# Designing a minibinder around a leucine on a TonB family protein

A leucine sits on a helix of our target, ringed by greasy side chains from the starting binder, with glutamates and lysines nearby. The target is a TonB family protein from Saprospira, possibly just one domain of it, and the binder is a 65-residue miniprotein.

Target sequence: MYYRYLFLFLFFLGGIQATQAETAPQYIVEIDTLVPPPPPPLPVPTEIIDHEPKYCYYLTENCSEDESAEERKTCGQLALMKDLSAATIYPKAAKGKNINSVAYIRFVVTAEGKMENIELIRFKGEEELGFEEAALNAVRTVAKTAKWEAGQEFGKKVSIQMVVPIRFKSEKD

Starting binder: MKSFYIFVSSVDGKPMSKEEAEAILRKQLDKNGLELESQIDPDDDDDDYENGAYFRVRPVDEDNQ

Backbone model:
């Protein structure tokens, strides 16, 4: 009769080693955001990555490699968001409707320093007015010419997933 | 060109105050032709991040600067 209680005990031990909320594989670790982070996705634990966060740098002629990591990161983020903003086109179907929206676009900065796997993962706003495609196209446009210094882990180049919010604001200010 | 938000943060998750984040940001704004905006969207209160802070920035307008 003890082995039945041992199974219950082993079930307890399995729960102890993991946080009780091991989330599904679709979760996105928010590594680097250029706008107030979205509300945390409910299922994403903060410790999905058990090593220090990796970072990669958006490269432009205006950003120096001789500065600190935080300075280089911030400079690249500013340049990236400036380029994204310039590539963002407010949809014609939504003009004059006083609609604000936010599209969250995930992409991967590859070990080769390219932007790939561009995907809309969340949208806040009125659908079917063209905001989603406009946001995807903005990121795709920037990706055509973007240059990145890839992330590194233990001295090896690695791919890093990133999420950027593309905000659409009504022109009424 | 329109304004946008940026989260200025440490690269390793270590603590960074809003003052430290602003100092880094201001140094980098000039290189990118950007300036700080004084008003944050009322729906985006700028609170309580241990490793950084949010800022709103916009392109520098030559006629206004």
């Amino acid at each position: 009769m003890y082995y039945r209680y041992l199974f219950l005990f082993l079930f307890f031990l399995g729960g102890i080693q993991a946080t009780q909320a091991e989330t599904a594989p679709q979760y996105i670790v928010e590594i680097d955001t250029l706008v107030p982070p979205p509300p945390p996705p409910l299922p994403v634990p903060t410790e999905i990555i058990d090593h220090e966060p990796k970072y990669c740098y958006y490269l432009t002629e205006n950003c120096s490699e001789d500065e600190s990591a935080e300075e280089r990161k911030t400079c690249g983020q500013l340049a990236l968001m400036k380029d994204l903003s310039a590539a963002t086109i407010y949809p014609k179907a939504a003009k004059g409707k006083n609609i604000n929206s936010v599209a969250y676009i995930r992409f991967v900065v590859t070990a080769e320093g390219k932007m790939e796997n561009i995907e809309l993962i969340r949208f806040k706003g009125e659908e079917e007015l063209g905001f989603e495609e406009a946001a995807l196209n903005a990121v795709r446009t920037v990706a055509k010419t973007a240059k990145w210094e890839a992330g590194q882990e233990f001295g090896k180049k690695v791919s890093i997933q990133m999420v950027v919010p593309i905000r659409f604001k009504s022109e009424k200010d | 060109m329109k304004s946008f938000y940026i989260f200025v943060s440490s690269v390793d998750g270590k603590p960074m105050s809003k003052e430290e984040a602003e100092a880094i940001l201001r140094k980098q704004l000039d290189k990118n032709g950007l300036e700080l905006e004084s008003q944050i969207d009322p729906d985006d209160d700028d609170d309580d991040y241990e490793n950084g802070a949010y800022f709103r920035v916009r392109p520098v307008d030559e006629d206004n600067q």

That leucine is the target's L78. Every structure and binding verdict here is computed, not measured. A script chooses the substitutions, and each trial is compared with the working design, the best one up to that point.

## Trial 1: Y5L+I6L+S10W+D44P

Q: Does Y5L+I6L+S10W+D44P strengthen predicted binding to the target?

A: No, it gets much weaker, and the binder docks differently. On the first strand, L5 meets target K169 where Y5 met R167, and L6 keeps target L78 but loses Q77. Neither loop newcomer, W10 or P44, holds a contact. The starting binder remains the working design.

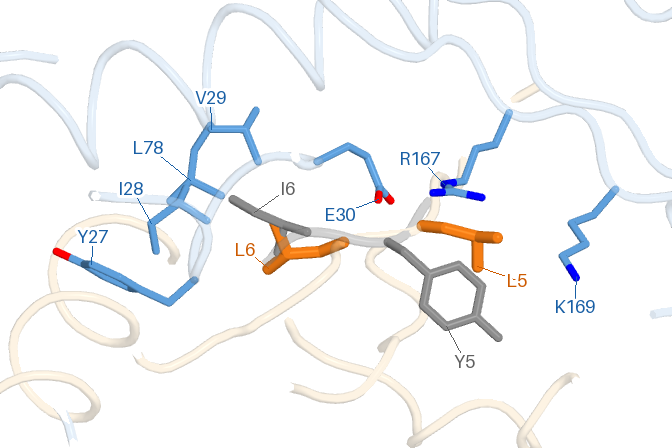
Y5L and I6L near target L78, R167 and K169, with the old binder laid onto the new pose (old side chains gray, new ones orange, target residues blue). The close-ups each come from a single predicted structure, whose polar contacts are dashed; only those that persist from model to model count as bonds in the text.

## Trial 2: K27N+Q28L

Q: Can K27N+Q28L be regarded as beneficial for modelled engagement of the target?

A: No, it is highly detrimental, and no reliable complex emerges. On the binder's helix, K27 forms salt bridges with target E67 and E71, while Q28 hydrogen-bonds to E67. Asparagine lacks the charge and leucine the polar tip, which may explain the loss.

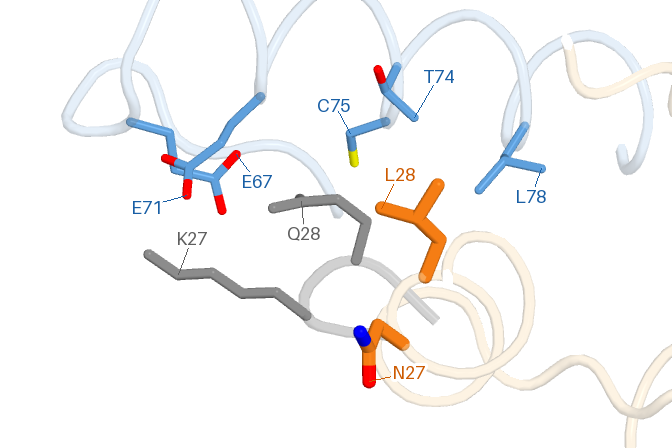
Q28L and K27N beside target E67, E71, T74 and C75.

## Trial 3: V11M+Y54F

Q: Does the V11M+Y54F variant weaken or strengthen the predicted association?

A: It weakens it. Loop residue M11 keeps valine's contacts with target Y55, A69, E70 and K73, and adds a backbone hydrogen bond to Y55. But F54, on the third strand, lacks tyrosine's hydroxyl and loses the bond to the target's V35 backbone. The binder also moves, breaking K27's salt bridge to target E67.

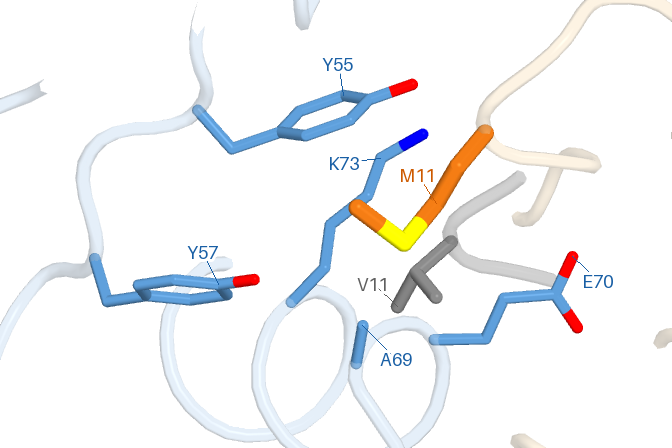
V11M among target Y55, A69, E70 and K73.

## Trial 4: Y5P+K27F+K31E+R56D

Q: Does Y5P+K27F+K31E+R56D make this a weaker binder in the model?

A: Yes, far weaker, with no trustworthy placement. R56D removes a like-charge pairing with target K169, but K27F and K31E remove the lysines that pair with target E67. Proline also suits a strand poorly, so there are several suspects.

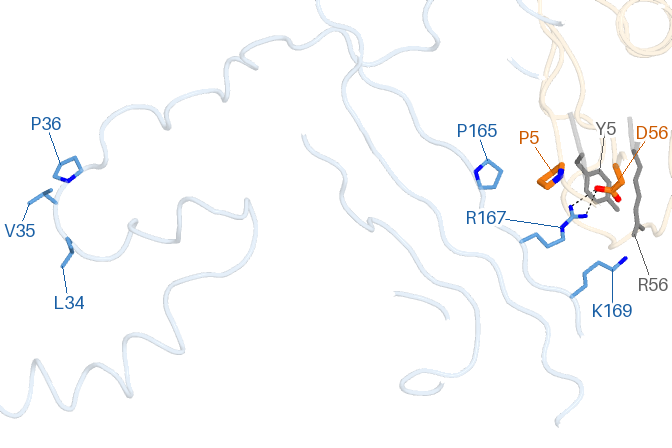
Y5P and R56D near target V35, R167 and K169.

## Trial 5: F4K+L34Q

Q: Suppose F4K+L34Q were present. Would predicted binding be poorer?

A: Yes, much poorer, and the docking becomes uncertain. In the working design, F4 rests against target L78, M81 and K82, and L34 on the second strand also covers L78. Polar replacements probably suit this greasy patch badly, especially a lysine next to target K82.

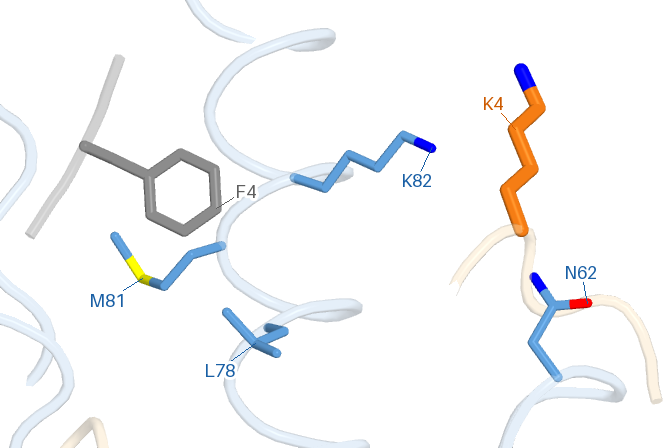
F4K near target L78, M81 and K82, with the variant laid onto the earlier pose.

## Trial 6: V11D+I24L+K27N+Y54F

Q: Is V11D+I24L+K27N+Y54F expected to increase affinity?

A: No, a large decrease is expected. D11 loses target Y55 and K73 and brings a negative charge up to E70. N27 gives up lysine's salt bridges, and F54 loses its hold on the target. Only L24, on the helix, keeps its predecessor's contacts as the binder repositions.

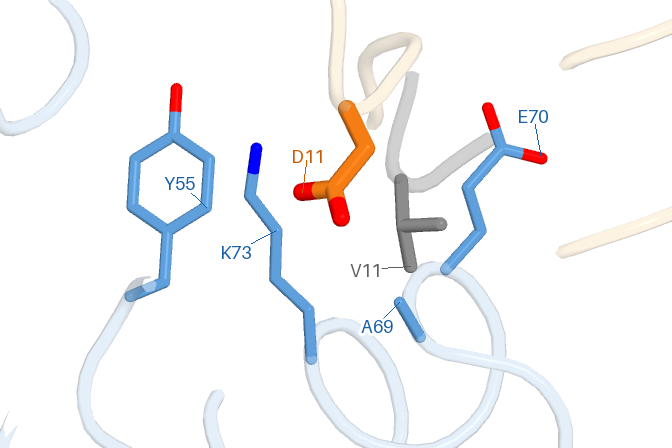
V11D among target Y55, A69, E70 and K73.

## Trial 7: S3R+N32H

Q: Does S3R+N32H strengthen predicted binding?

A: Yes, it does. S3 had no lasting contact, whereas R3 lies against target I28 and E30 and pairs backbone to backbone with V29 and I31, as neighboring strands do in a sheet. On the helix, H32 keeps asparagine's contacts with target L78 and K82, adds C75 and A79, and hydrogen-bonds to the C75 backbone.

Binder F4 also trades target L78 for I31 and S85. Either substitution could drive the gain, and both go into the working design.

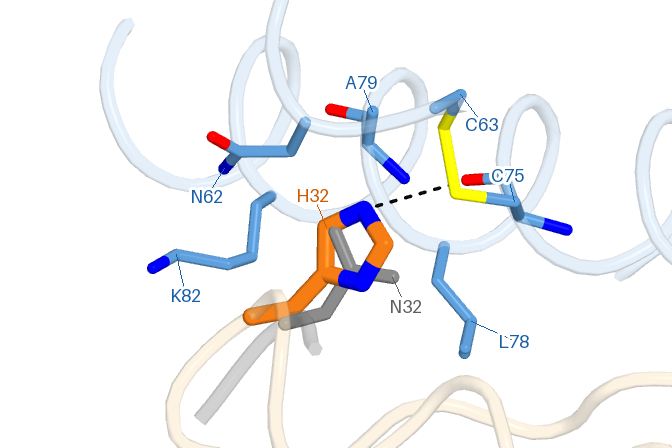
N32H beside target C75, L78, A79 and K82.

## Trial 8: R3S+Q28A+H32N+E50D

Q: Can R3S+Q28A+H32N+E50D be regarded as beneficial for modelled engagement?

A: No, it is detrimental. Returning to S3 erases that position's strand pairing, and A28 is too short to keep glutamine's contacts with target E67 and E71. N32 still bonds to the target's C75 backbone, so that bond does not require histidine. Loop position 50 stays clear of the target.

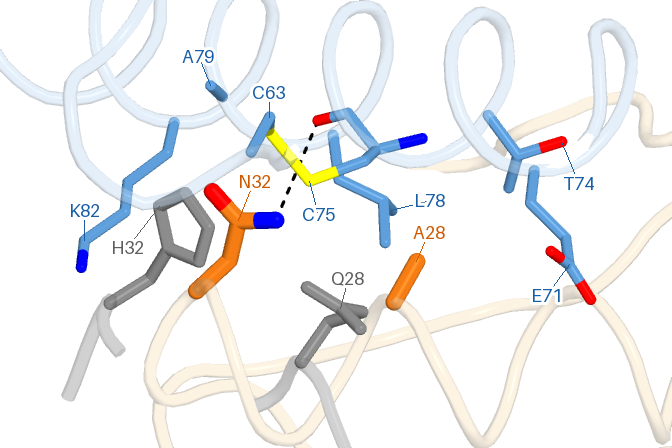
H32N and Q28A near target E71, C75, L78 and K82.

## Trial 9: D12S+L25N

Q: Does the D12S+L25N variant weaken or strengthen the predicted association?

A: It weakens it greatly. S12 removes a negative charge near target E70, which sounds helpful, but N25 on the helix only grazes the L78 that leucine covered. The binder slides, and R3 loses its pairing with target I31. Lost hydrophobic cover is a plausible cause, though the pair is not tested separately.

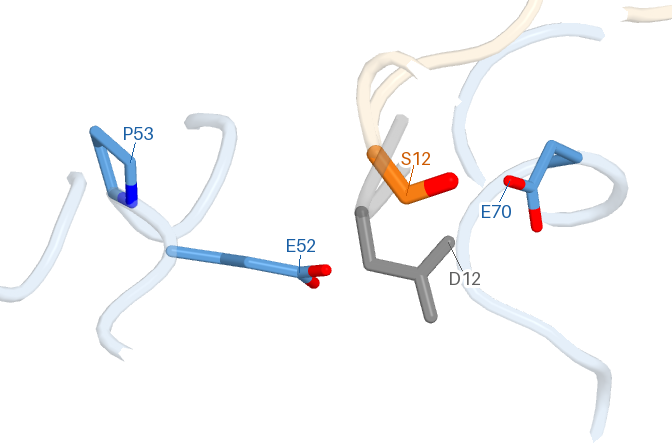
D12S near target E52, P53 and E70.

## Trial 10: F4L+V8A+L34V+Y49V

Q: Does F4L+V8A+L34V+Y49V make this a weaker binder in the model?

A: Yes, much weaker. L4 keeps target M81 and K82 but misses I31 and S85, while V34 loses K82 and hardly reaches L78. Positions 8 and 49 have little contact either way. Binder Y5 also loses its backbone pairing with target I31. Being greasy seems insufficient if the side chains are too small.

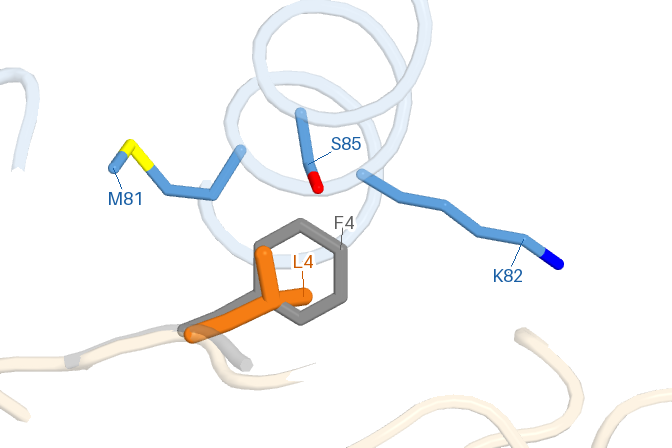
F4L beside target M81, K82 and S85, with the old binder laid onto the new pose.

## Trial 11: Q28L+D43Y

Q: Suppose Q28L+D43Y were present. Would predicted binding be poorer?

A: Yes, poorer. L28 still lies against target E71, T74 and C75 but cannot hydrogen-bond to E67, and Y43 sits in a loop with no stable contact. As the binder resettles, it gains backbone bonds to target K73 and Q77 but loses strand pairing with I31 and T33.

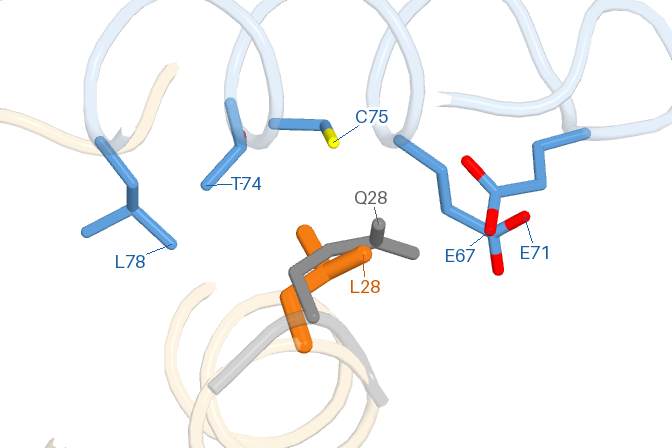
Q28L among target E67, E71, T74 and C75.

## Trial 12: V8I+S10A+V11T+Q28I

Q: Is V8I+S10A+V11T+Q28I expected to increase affinity?

A: No, a steep drop is expected, and the model finds no convincing arrangement. V8 and S10 only skim the target. T11 puts a hydroxyl where valine nestles against target A69, E70 and K73, and I28 cannot make glutamine's bond to E67. Those last changes are likelier culprits, but neither is isolated.

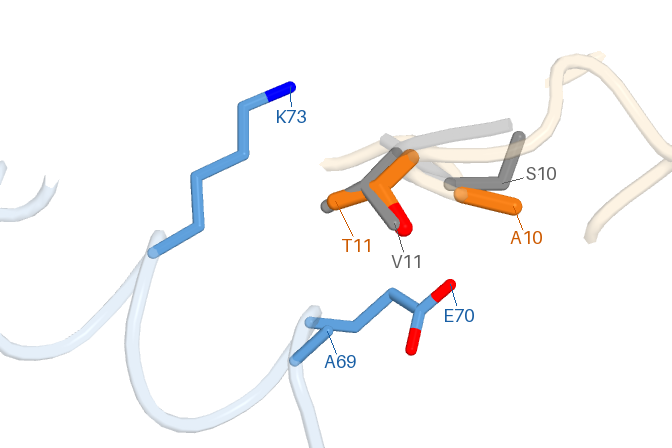
V11T and S10A near target A69, E70 and K73, with the variant laid onto the earlier pose.

## Trial 13: F4Y+Y5F

Q: Does F4Y+Y5F strengthen predicted binding?

A: No, it stays about the same. Y4 keeps phenylalanine's contacts with target I31, M81, K82 and S85. F5 still lies against target E30 and D32 and pairs with the I31 and T33 backbone. The rings appear to matter more than the hydroxyl, and the working design is unchanged.

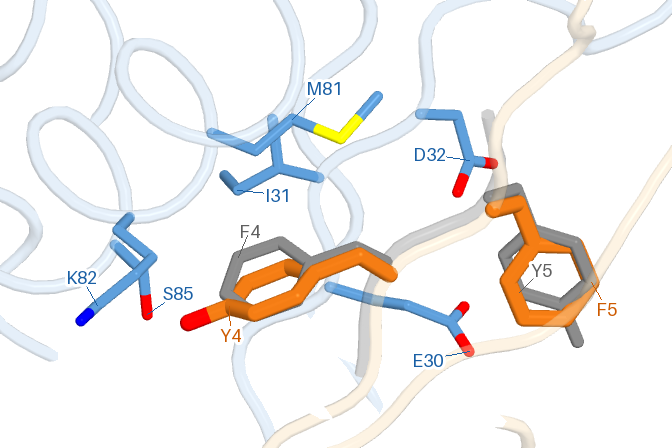
Y5F and F4Y near target E30, I31, D32, M81 and K82.

## Trial 14: I6R+Q28H

Q: Can I6R+Q28H be regarded as beneficial for modelled engagement?

A: No, it is severely detrimental, leaving no dependable pose. I6 fits against target Q77, L78 and M81, a largely greasy spot that probably cannot house a long, charged arginine. H28 is polar, but may not match glutamine's reach to target E67.

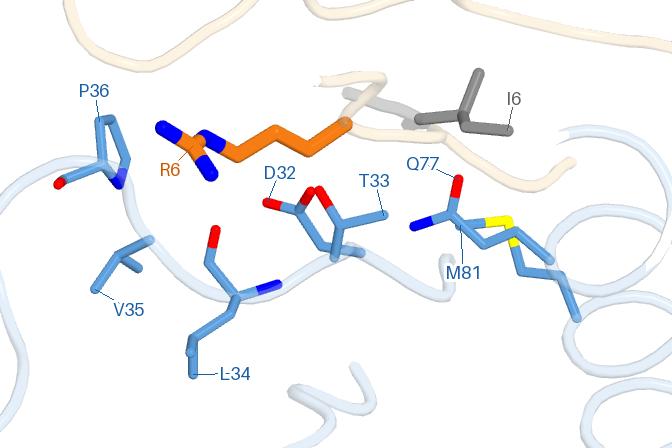
I6R near target T33, Q77 and M81, with the variant laid onto the earlier pose.

## Trial 15: I6V+L29A+D45E+D47Y

Q: Does the I6V+L29A+D45E+D47Y variant weaken or strengthen the predicted association?

A: It strengthens it. In a binder loop, Y47 meets target P39 where aspartate had no contact, and aromatic rings often sit well on proline. E45 stays free. V6 keeps target Q77 and L78 but releases M81, and A29 on the helix only brushes L78.

The binder adjusts, and its Y5 gains a hydrogen bond to target E30. Smaller side chains may let it settle better, but no single substitution can take the credit. All four enter the working design.

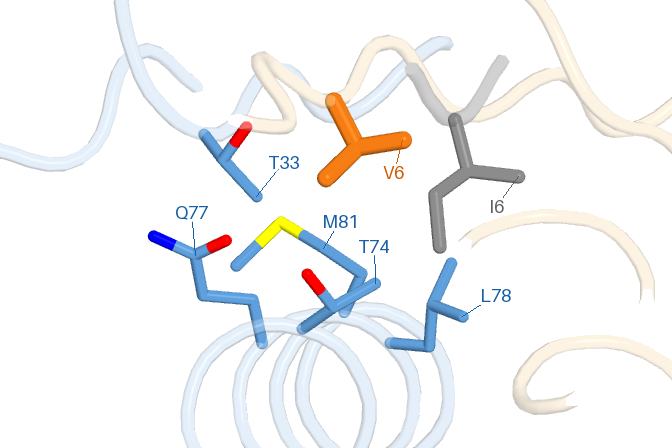
I6V near target Q77, L78 and M81.

## Trial 16: R3W+D61E

Q: Does R3W+D61E make this a weaker binder in the model?

A: Yes, weaker. W3 rests on target D32, giving up arginine's contact with E30 and its backbone pairing with I31. Binder Y5 loses its bond to target E30 too. Loop position 61 has no steady contact, so R3W is the likelier cause.

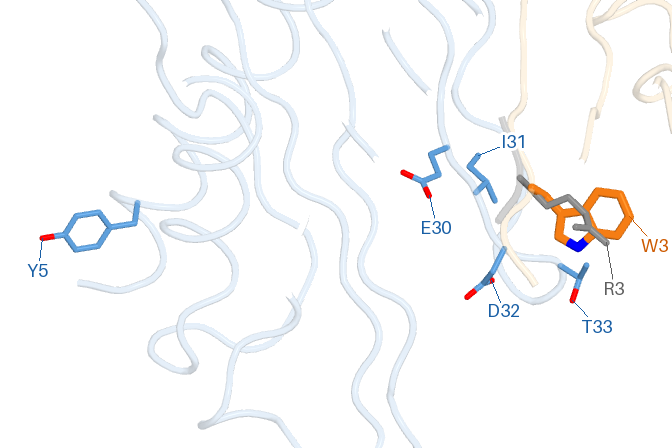
R3W beside target E30, I31 and D32.

## Trial 17: M1F+V11L+A29F+V57F

Q: Suppose M1F+V11L+A29F+V57F were present. Would predicted binding be poorer?

A: Yes, far poorer, with no credible docking. M1 lightly touches target I28, A29 and V57 lie at the fringe of target L78, and V11 sits against Y55, A69, E70 and K73. Added bulk may crowd these sites or disturb the binder's fold, but the contacts cannot tell us which.

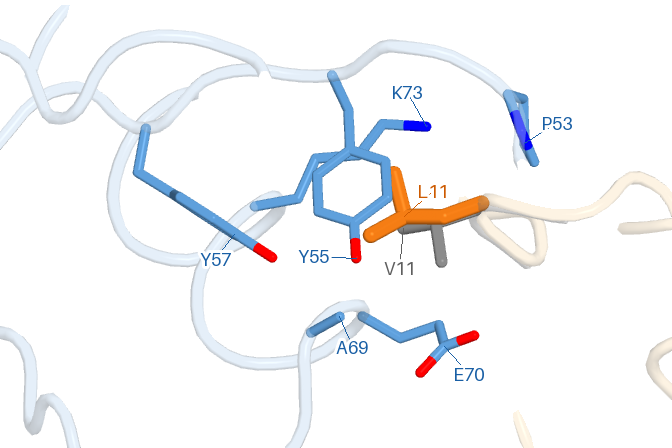
V11L near target Y55, A69, E70 and K73, with the variant laid onto the earlier pose.

## The final design

The best design is the one from trial 15, carrying S3R+I6V+L29A+N32H+D45E+D47Y. Its predicted binding is far better than the starting binder's, and its interface is modelled with confidence.

Final binder: MKRFYVFVSSVDGKPMSKEEAEAILRKQADKHGLELESQIDPDDEDYDYENGAYFRVRPVDEDNQ

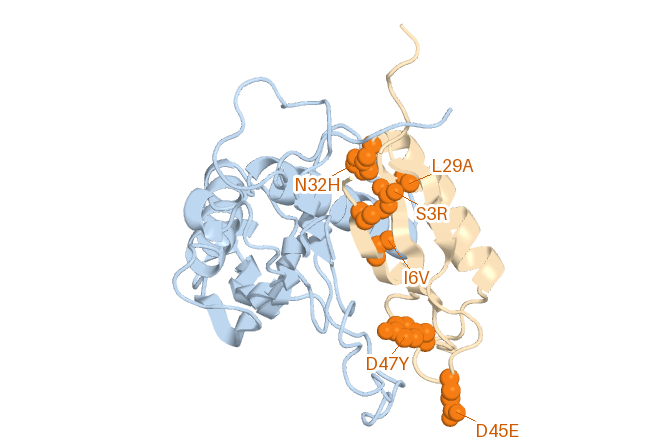
The whole final complex, with the target pale blue, the binder pale orange and side chains that differ from the start as orange spheres.

## What this target wants

Most substitutions are tested in groups, so these preferences are inferences. The predictions favor hydrophobic cover for target L78, supplied by binder L25, L34 and a branched valine or isoleucine at position 6. They also favor a binder strand paired with target I31 and T33, with arginine at position 3 and aromatic rings at 4 and 5.

At the acidic end of the target helix, they favor binder K27 and K31 for salt bridges and Q28 for its hydrogen bond to E67. Every variant that replaces Q28 or V11 fares worse. Binder H32 against target C75 and A79, and Y47 against target P39, both belong to improved combinations.

The predictions argue against polar or charged side chains on the greasy patch, shrinking binder F4 and L34, stripping the helix lysines, and adding bulk at several sites at once.